A lone tyrosine, in a loop rich in glycine and cysteine, marks the binding site on Ferredoxin-4 from Rhodobacter capsulatus.

Target sequence: MDKATLTFTDVSITVNVPTGTRIIEMSEKVGSGITYGCREGECGTCMTHILEGSENLSEPTALEMRVLEENLGGKDDRLACQCRVLGGAVKVRPA

Starting minibinder: SIKRKIRRLKARILVLIKLMAGSMSQNDRNMERLLKSRLRRLKNLVRSGASLKKVRMLVRATKKILRAMLKEHPGYEAEVRAANQ

The predicted pose of the binder on its target:
């Protein structure tokens, strides 16, 4: 099973995760301020700023892109409940 | 009017925050921070003269967050819905 690194800069914690891990799965464990509401990608509560490694993330669906726009997200924002780390290194913080 | 919609939304959020105050998980504390931030952002958009489309979009998005919270706390729904009545 391939591994990736995921850093939550708001709490200064880096974890190694299996590829395919959703960002929200680890944010709860490390006590990050990245929060959740619906977990279905509909509400935008988990909007997360990608500081590094956006190329290592799953592609957003049209729904995710719409929800990000509705929540005034920028080009480097993702939904932690929908976004999976596929490899390499990724750094995130709450949006 | 949009200002009336914002006042109603604020009232409902404040009621929800009050109801959560006695037993807040870490996610509830994060959610309180988020909801307060969204109210501040709405206030700033209105004050700065942002387009009606942009303001309405953020109102709708903030309502979605509130509804998601109520789904996780179904016992609060009636009191939150009654806010500002």
């Amino acid at each position: 099973m391939d591994k990736a690194t995921l850093t939550f800069t708001d709490v200064s914690i880096t974890v190694n995760v299996p590829t395919g891990t959703r960002i929200i799965e680890m944010s709860e464990k490390v006590g990050s301020g990245i929060t959740y509401g619906c977990r279905e990608g509909e509400c935008g509560t988990c909007m997360t700023h990608i500081l590094e490694g956006s190329e290592n993330l799953s592609e957003p669906t049209a729904l995710e892109m719409r929800v990000l726009e509705e929540n005034l997200g920028g080009k480097d924002d993702r939904l932690a409940c929908q976004c999976r780390v596929l490899g390499g290194a990724v750094k995130v913080r709450p949006a | 009017s949009i200002k009336r919609k914002i006042r109603r939304l604020k009232a409902r959020i404040l009621v929800l925050i009050k109801l959560m105050a006695g037993s807040m998980s870490q996610n509830d504390r994060n959610m309180e921070r988020l909801l307060k931030s969204r109210l501040r952002r709405l206030k700033n958009l209105v004050r700065s003269g942002a387009s009606l489309k942009k303001v309405r979009m953020l109102v709708r998005a903030t309502k979605k967050i509130l509804r998601a919270m109520l789904k996780e706390h179904p016992g609060y729904e009636a009191e939150v819905r009654a806010a500002n009545q």

All structures and binding effects described here are inferred by computation, not observed in experiments.

The starting design, which serves as the first lead, uses helices 2 and 3 to meet two target patches: the loop from Ser32 to Thr45, including Tyr36, and the stretch from Glu70 to Leu72.

## Candidate 1

N27I+K64V replaces binder Asn27, which hydrogen-bonds to target Thr35 and the Tyr36 backbone, and binder Lys64, which forms a salt bridge with target Glu70. Carrying both, the binder is predicted to attach slightly less firmly. Ile27 only grazes the loop, while Val64 rests against target Cys43. New contacts elsewhere may partly offset the lost polar bonds.

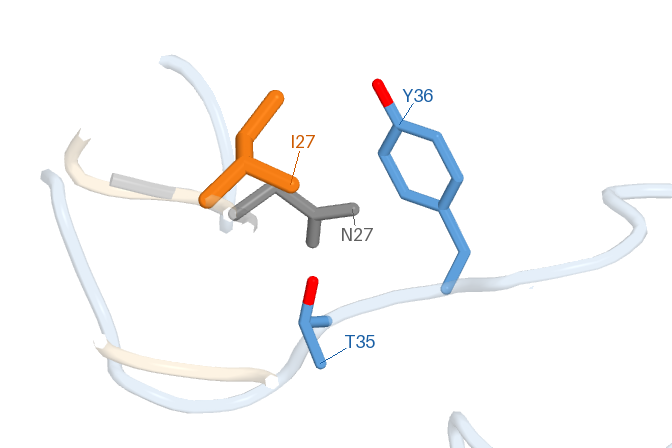
N27I beside target Thr35 and Tyr36, with the old side chain gray, the new one orange and target residues blue. Throughout, dashed lines are the polar contacts of just the one model drawn; the discussion ignores those that don't recur across predictions.

## Candidate 2

L45Y+K64W puts aromatics in place of binder Leu45, which brushes target Leu72, and the salt-bridging Lys64. Per the model, binding moves sharply downward relative to the current lead. No reliable pose emerges, so crowding by the larger rings is only a possible cause.

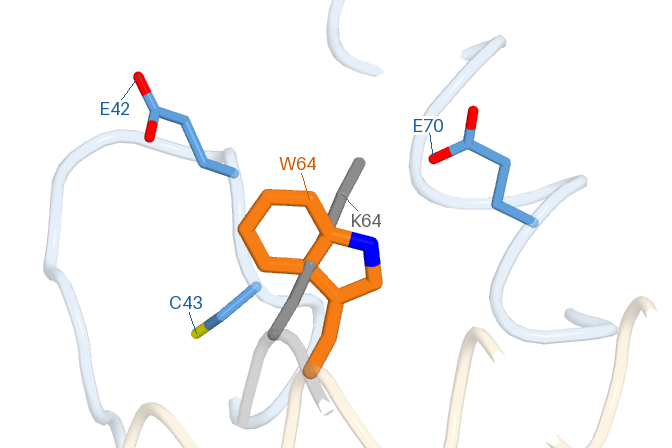
K64W with target Glu42, Cys43 and Glu70.

## Candidate 3

N27W+N30E alters two helix 2 asparagines: Asn27 bonds to target Thr35 and Tyr36, and Asn30 to the target's Ser32 backbone. With this pair in place, the binder is expected to bind far more loosely. The complex cannot be placed with confidence, plausibly because both amides help position the helix.

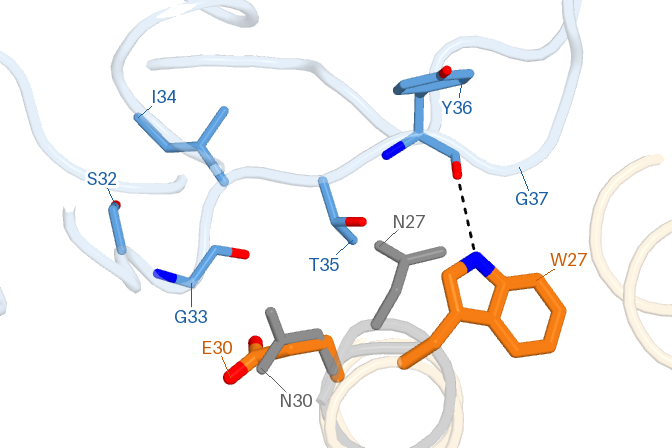
N27W+N30E along target Ser32 to Gly37.

## Candidate 4

M20I+Q26H changes Met20 in helix 1 and Gln26 in helix 2, neither in steady contact with the target. The predicted effect on binding is favorable, and this becomes the current lead. Neither new residue holds a contact here, although binder Ile65 gains target Gly44 and binder Met31 leaves target Thr45. These shifts do not clearly explain the gain.

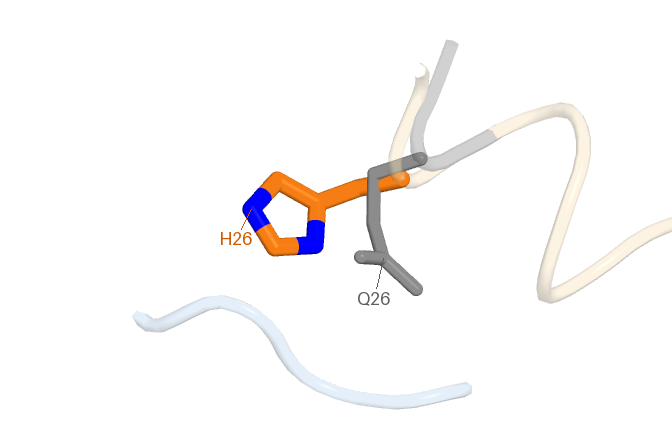
Q26H, with no target residue near enough to draw.

## Candidate 5

L34N+M57Y+E72Y replaces binder Leu34, which lies against target Thr45; Met57, against target Glu70; and Glu72, which skims target Tyr36 and Gly37. Next to the current lead, this variant is predicted to bind worse. Asn34 and Tyr72 hydrogen-bond to the target backbone at Thr45 and Gly37 respectively, and Tyr57 also reaches target Glu69. These additions may not repay the loss of leucine's nonpolar packing.

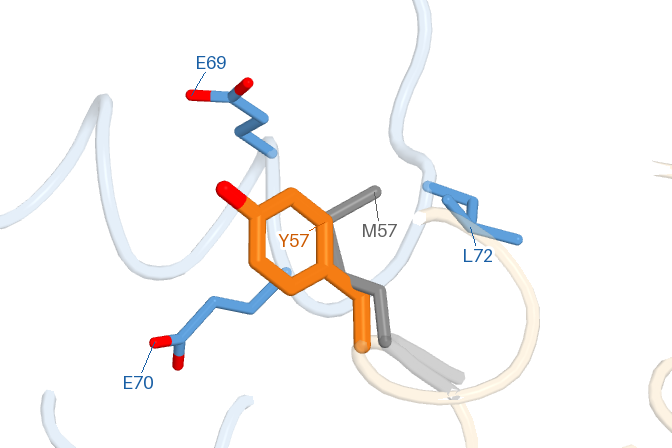
M57Y with target Glu69, Glu70 and Leu72.

## Candidate 6

L58K+R60Y changes two helix 3 residues: Leu58, nestled against target Asn71 and Leu72, and Arg60, which has no stable target partner. Introducing them brings a large decline in predicted binding, with no dependable pose. The cost of burying a lysine charge where leucine sat is one possible reason.

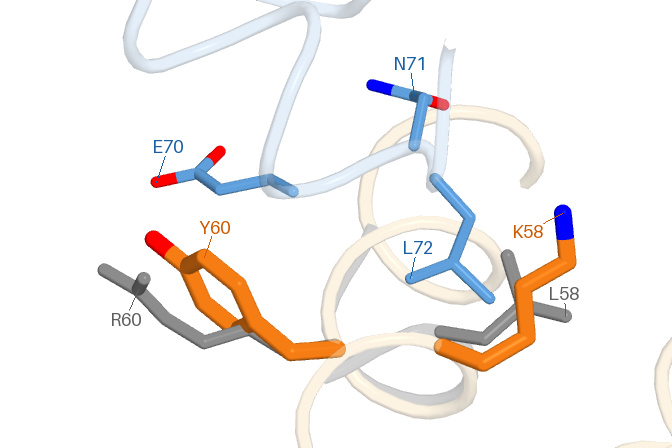
L58K+R60Y with target Glu70, Asn71 and Leu72.

## Candidate 7

V55T+E72M, also in helix 3, replaces Val55, which holds no target contact, and Glu72, at the fringe of target Tyr36 and Gly37. Carrying these mutations, the binder is predicted to attach more firmly, and it becomes the current lead. Met72 settles against both loop residues, while Thr55 stays unengaged. A flexible nonpolar chain probably suits the tyrosine ring and glycine better than a carboxylate does, though the two mutations are not separated here.

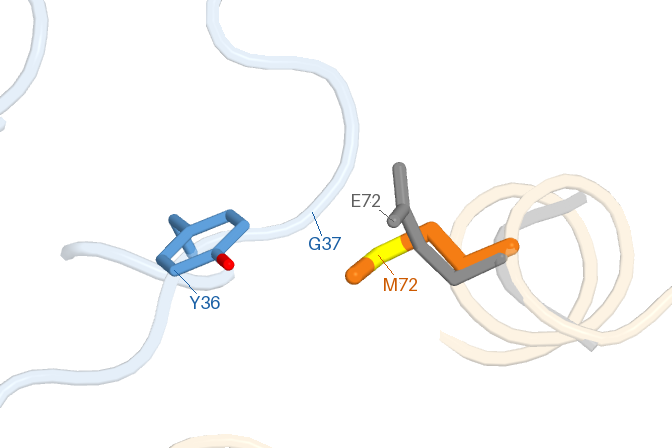
E72M beside target Tyr36 and Gly37.

## Candidate 8

M69F+Y76H+E79P replaces binder Met69, which only brushes target Thr45, along with Tyr76 in a binder loop and Glu79 in helix 4, both without lasting target contacts. Per the model, binding moves upward, and all three join the current lead. None of the new residues steadily touches the target. Binder Met31 regains target Thr45, while binder Arg41 loses its bond to target Asn71 and binder Ile65 leaves target Gly44. The benefit may be indirect, and its source is unclear.

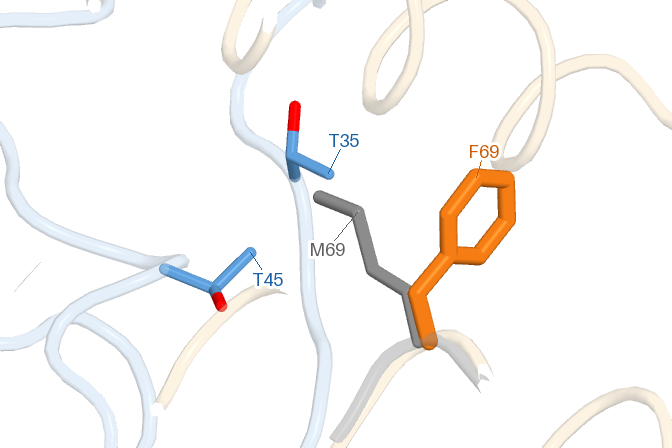
M69F with target Thr35 and Thr45.

## Candidate 9

H26T+M72Y replaces binder His26, which by now touches target Gly31 and bonds to the Ser32 backbone, and Met72, which covers target Tyr36 and Gly37. Once these are substituted, the binder is expected to bind more loosely. Thr26 scarcely reaches target Ser32, and Tyr72 only skims target Gly37. Threonine may be too short, and tyrosine less adaptable than methionine.

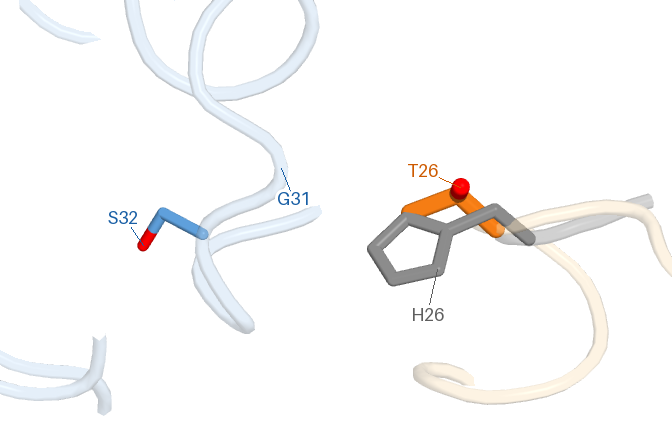
H26T beside target Gly31 and Ser32.

## Candidate 10

M31F+V59F+M72R changes binder Met31, on target Thr35 and Thr45; Val59, with no steady contact; and Met72, on target Tyr36 and Gly37. The computed effect on binding is probably unfavorable. Phe31 extends onto target Tyr36 and Gly37, while Arg72 hydrogen-bonds to that tyrosine but leaves the glycine. Binder Asn27 also stops packing against the tyrosine, so the added contacts may come at the expense of existing ones.

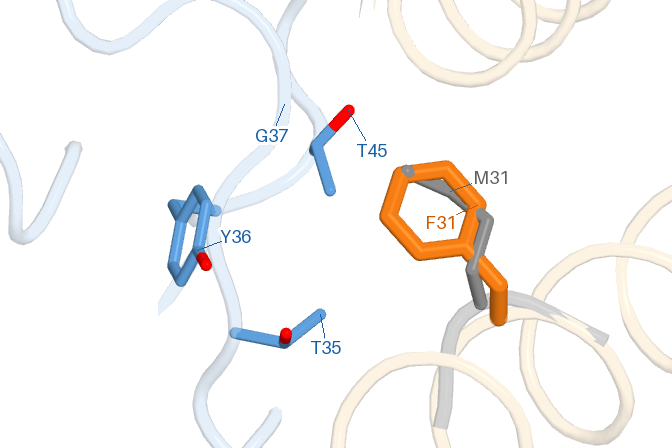
M31F with target Thr35, Tyr36, Gly37 and Thr45.

## Candidate 11

N30L+L34E replaces binder Asn30, bonded to the target's Ser32 backbone, and Leu34, resting on target Thr45. Next to the current lead, the variant is predicted to bind far worse. Leu30 keeps the packing against target Gly33 and Thr35 but cannot form the hydrogen bond, and Glu34 finds no stable partner. Binder Leu58 and Ala61 also lose target Asn71, suggesting that this exchange of polar and nonpolar character disturbs both patches.

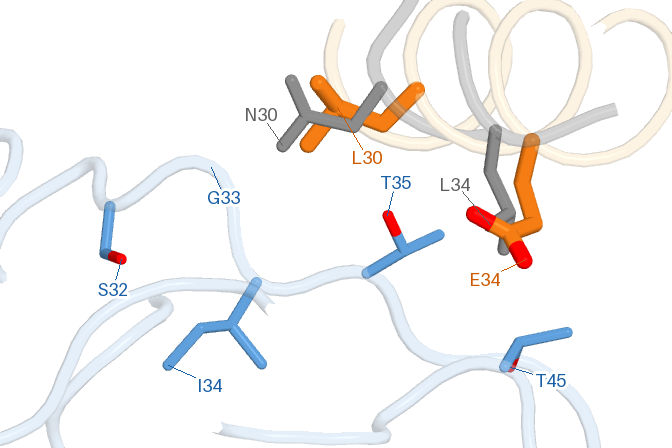
N30L+L34E with target Ser32 to Thr35 and Thr45.

## Candidate 12

S37A+M72E changes binder Ser37, which has no regular target contact, and returns Met72, on target Tyr36 and Gly37, to glutamate. The result is a slight decline in predicted binding. Glu72 merely grazes target Gly37, which supports the inference that methionine's packing is useful.

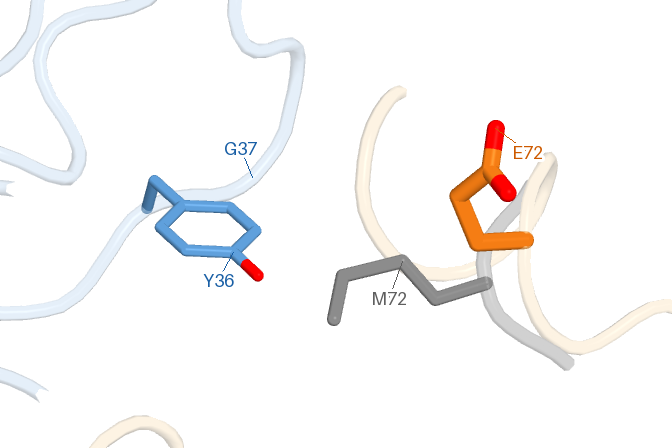
M72E beside target Tyr36 and Gly37.

## Candidate 13

M31F+R41K+M72E replaces binder Met31, on target Thr35 and Thr45; Arg41, on target Leu72; and Met72, on target Tyr36 and Gly37. Carrying all three, the binder is expected to attach less firmly. Phe31 keeps only target Thr45, Lys41 disengages, and Glu72 hardly reaches the loop. Thinner packing at both patches is a likely cause.

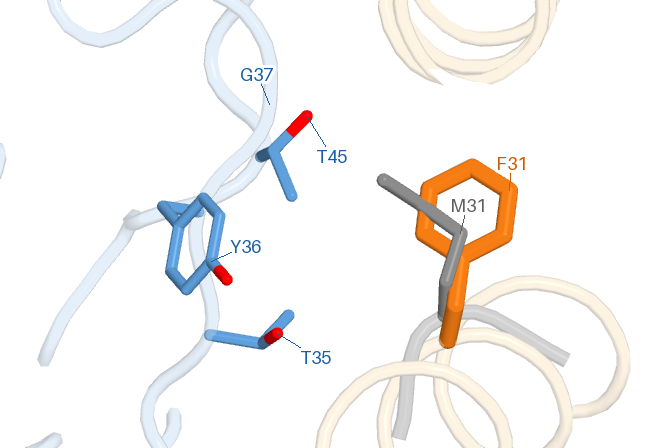
M31F near target Thr35 to Gly37 and Thr45.

## Candidate 14

N30Y+R38N+A61Y changes binder Asn30 and Arg38, hydrogen-bonded to target Ser32 and Asn71 respectively, and binder Ala61, set against target Glu70 and Asn71. Modelled binding moves steeply downward from the current lead. Without a trustworthy pose, lost hydrogen bonds and crowding at binder position 61 remain conjectures.

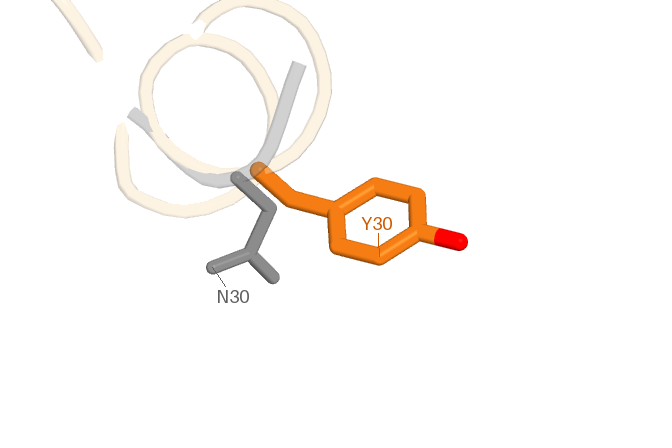
N30Y, with the old binder laid onto the new pose and no target residue close enough to draw.

## Candidate 15

A61L+I65Q enlarges binder Ala61, next to target Glu70 and Asn71, and puts a polar amide in place of Ile65, which touches target Thr45. With both in place, the binder is predicted to bind far more loosely. Its placement is uncertain, but a second setback involving a larger residue at position 61 suggests there is little room there.

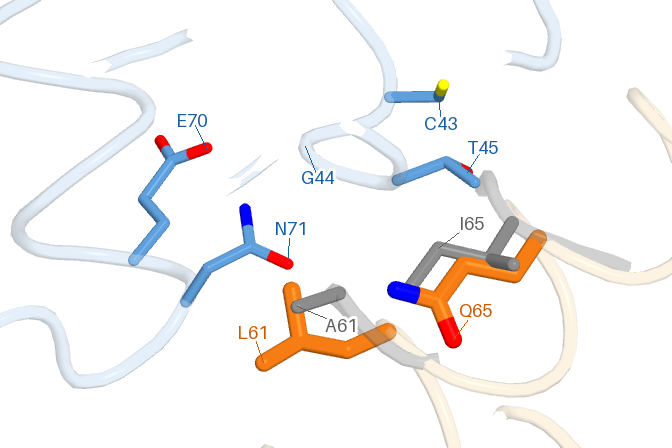
A61L+I65Q with target Cys43 to Thr45, Glu70 and Asn71.

## Candidate 16

N27F+A68I+M72W enlarges binder Asn27, bonded to the target's Tyr36 backbone; Ala68, on target Gly37, Cys38 and Cys43; and Met72, on target Tyr36 and Gly37. The computed effect on binding is unfavorable. Ile68 keeps alanine's partners and Trp72 bonds to the target's Gly37 backbone, but Phe27 lacks the asparagine's hydrogen bond. Binder Met31 loses both target threonines, perhaps because the added bulk shifts the fit.

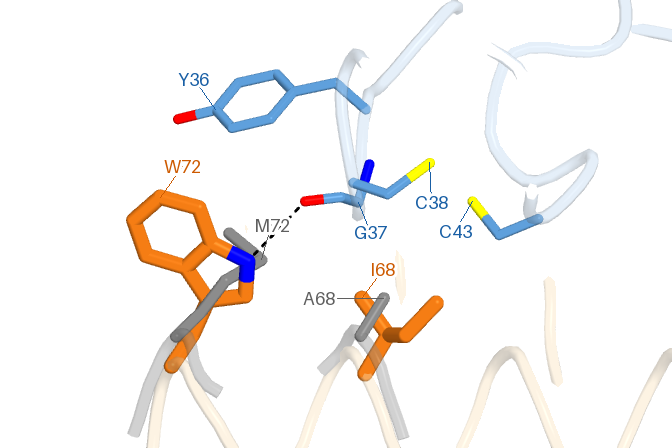
A68I+M72W with target Tyr36, Gly37, Cys38 and Cys43.

## Candidate 17

N27D+N30S replaces the binder asparagines that bond to the target backbone at Tyr36 and Ser32. Next to the current lead, this variant is predicted to bind worse. Both hydrogen bonds disappear, and Asp27 lies near target Glu28. The like charges probably repel, and Ser30 may be too short to make the backbone bond.

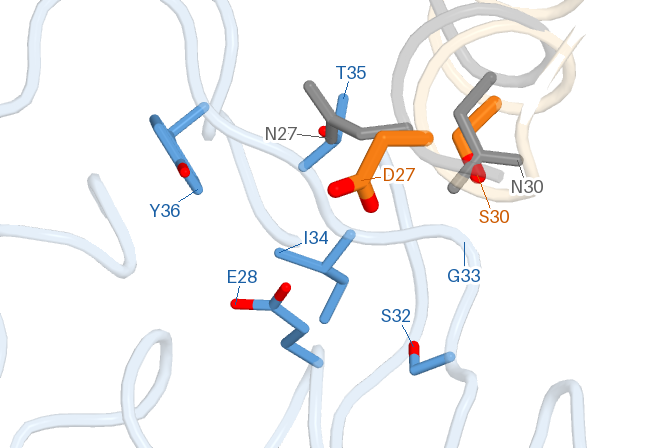
N27D+N30S with target Glu28 and Ser32 to Tyr36.

## Final design and target preferences

Candidate 8 is the best design overall, carrying M20I+Q26H+V55T+M69F+E72M+Y76H+E79P. It is predicted to bind far better than the starting design, and its interface is modelled with confidence.

Final sequence: SIKRKIRRLKARILVLIKLIAGSMSHNDRNMERLLKSRLRRLKNLVRSGASLKKTRMLVRATKKILRAFLKMHPGHEAPVRAANQ

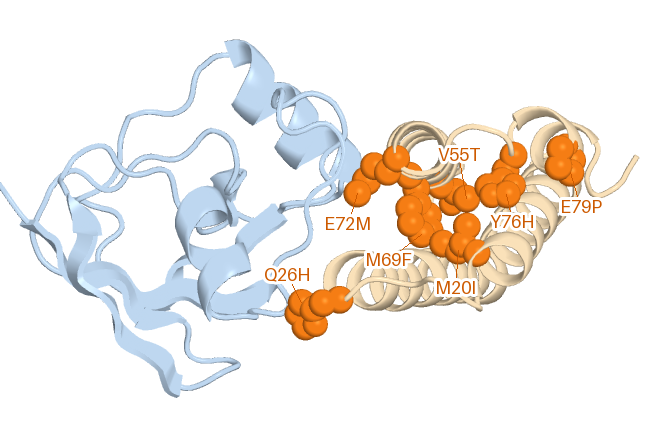
The final complex, with the target pale blue, the binder pale orange and side chains that differ from the start as orange spheres.

Because every candidate combines mutations, preferences at single positions are inferences. Along the target's Gly31 to Tyr36 stretch, the predictions favor polar side chains that can hydrogen-bond to the backbone, as binder His26, Asn27 and Asn30 do. Nearby they favor nonpolar packing: binder Met31, Leu34 and Ile65 around target Thr45, Ala68 against target Gly37, Cys38 and Cys43, and a flexible Met72 over target Tyr36 and Gly37.

At the second patch, the favored design keeps a small Ala61 against target Glu70 and Asn71, and a nonpolar Leu58 against target Asn71 and Leu72. Binder Arg38 hydrogen-bonds to target Asn71, Lys64 and Met57 meet target Glu70, and the long chains of Arg41 and Lys54 rest on target Leu72.

The predictions argue against replacing binder Asn27 or Asn30, adding bulk at position 61, placing an acid near target Glu28, or making binder positions 34, 58 and 65 polar or charged. They favor preserving backbone hydrogen bonds and close aliphatic packing over adding large aromatics to the binding face.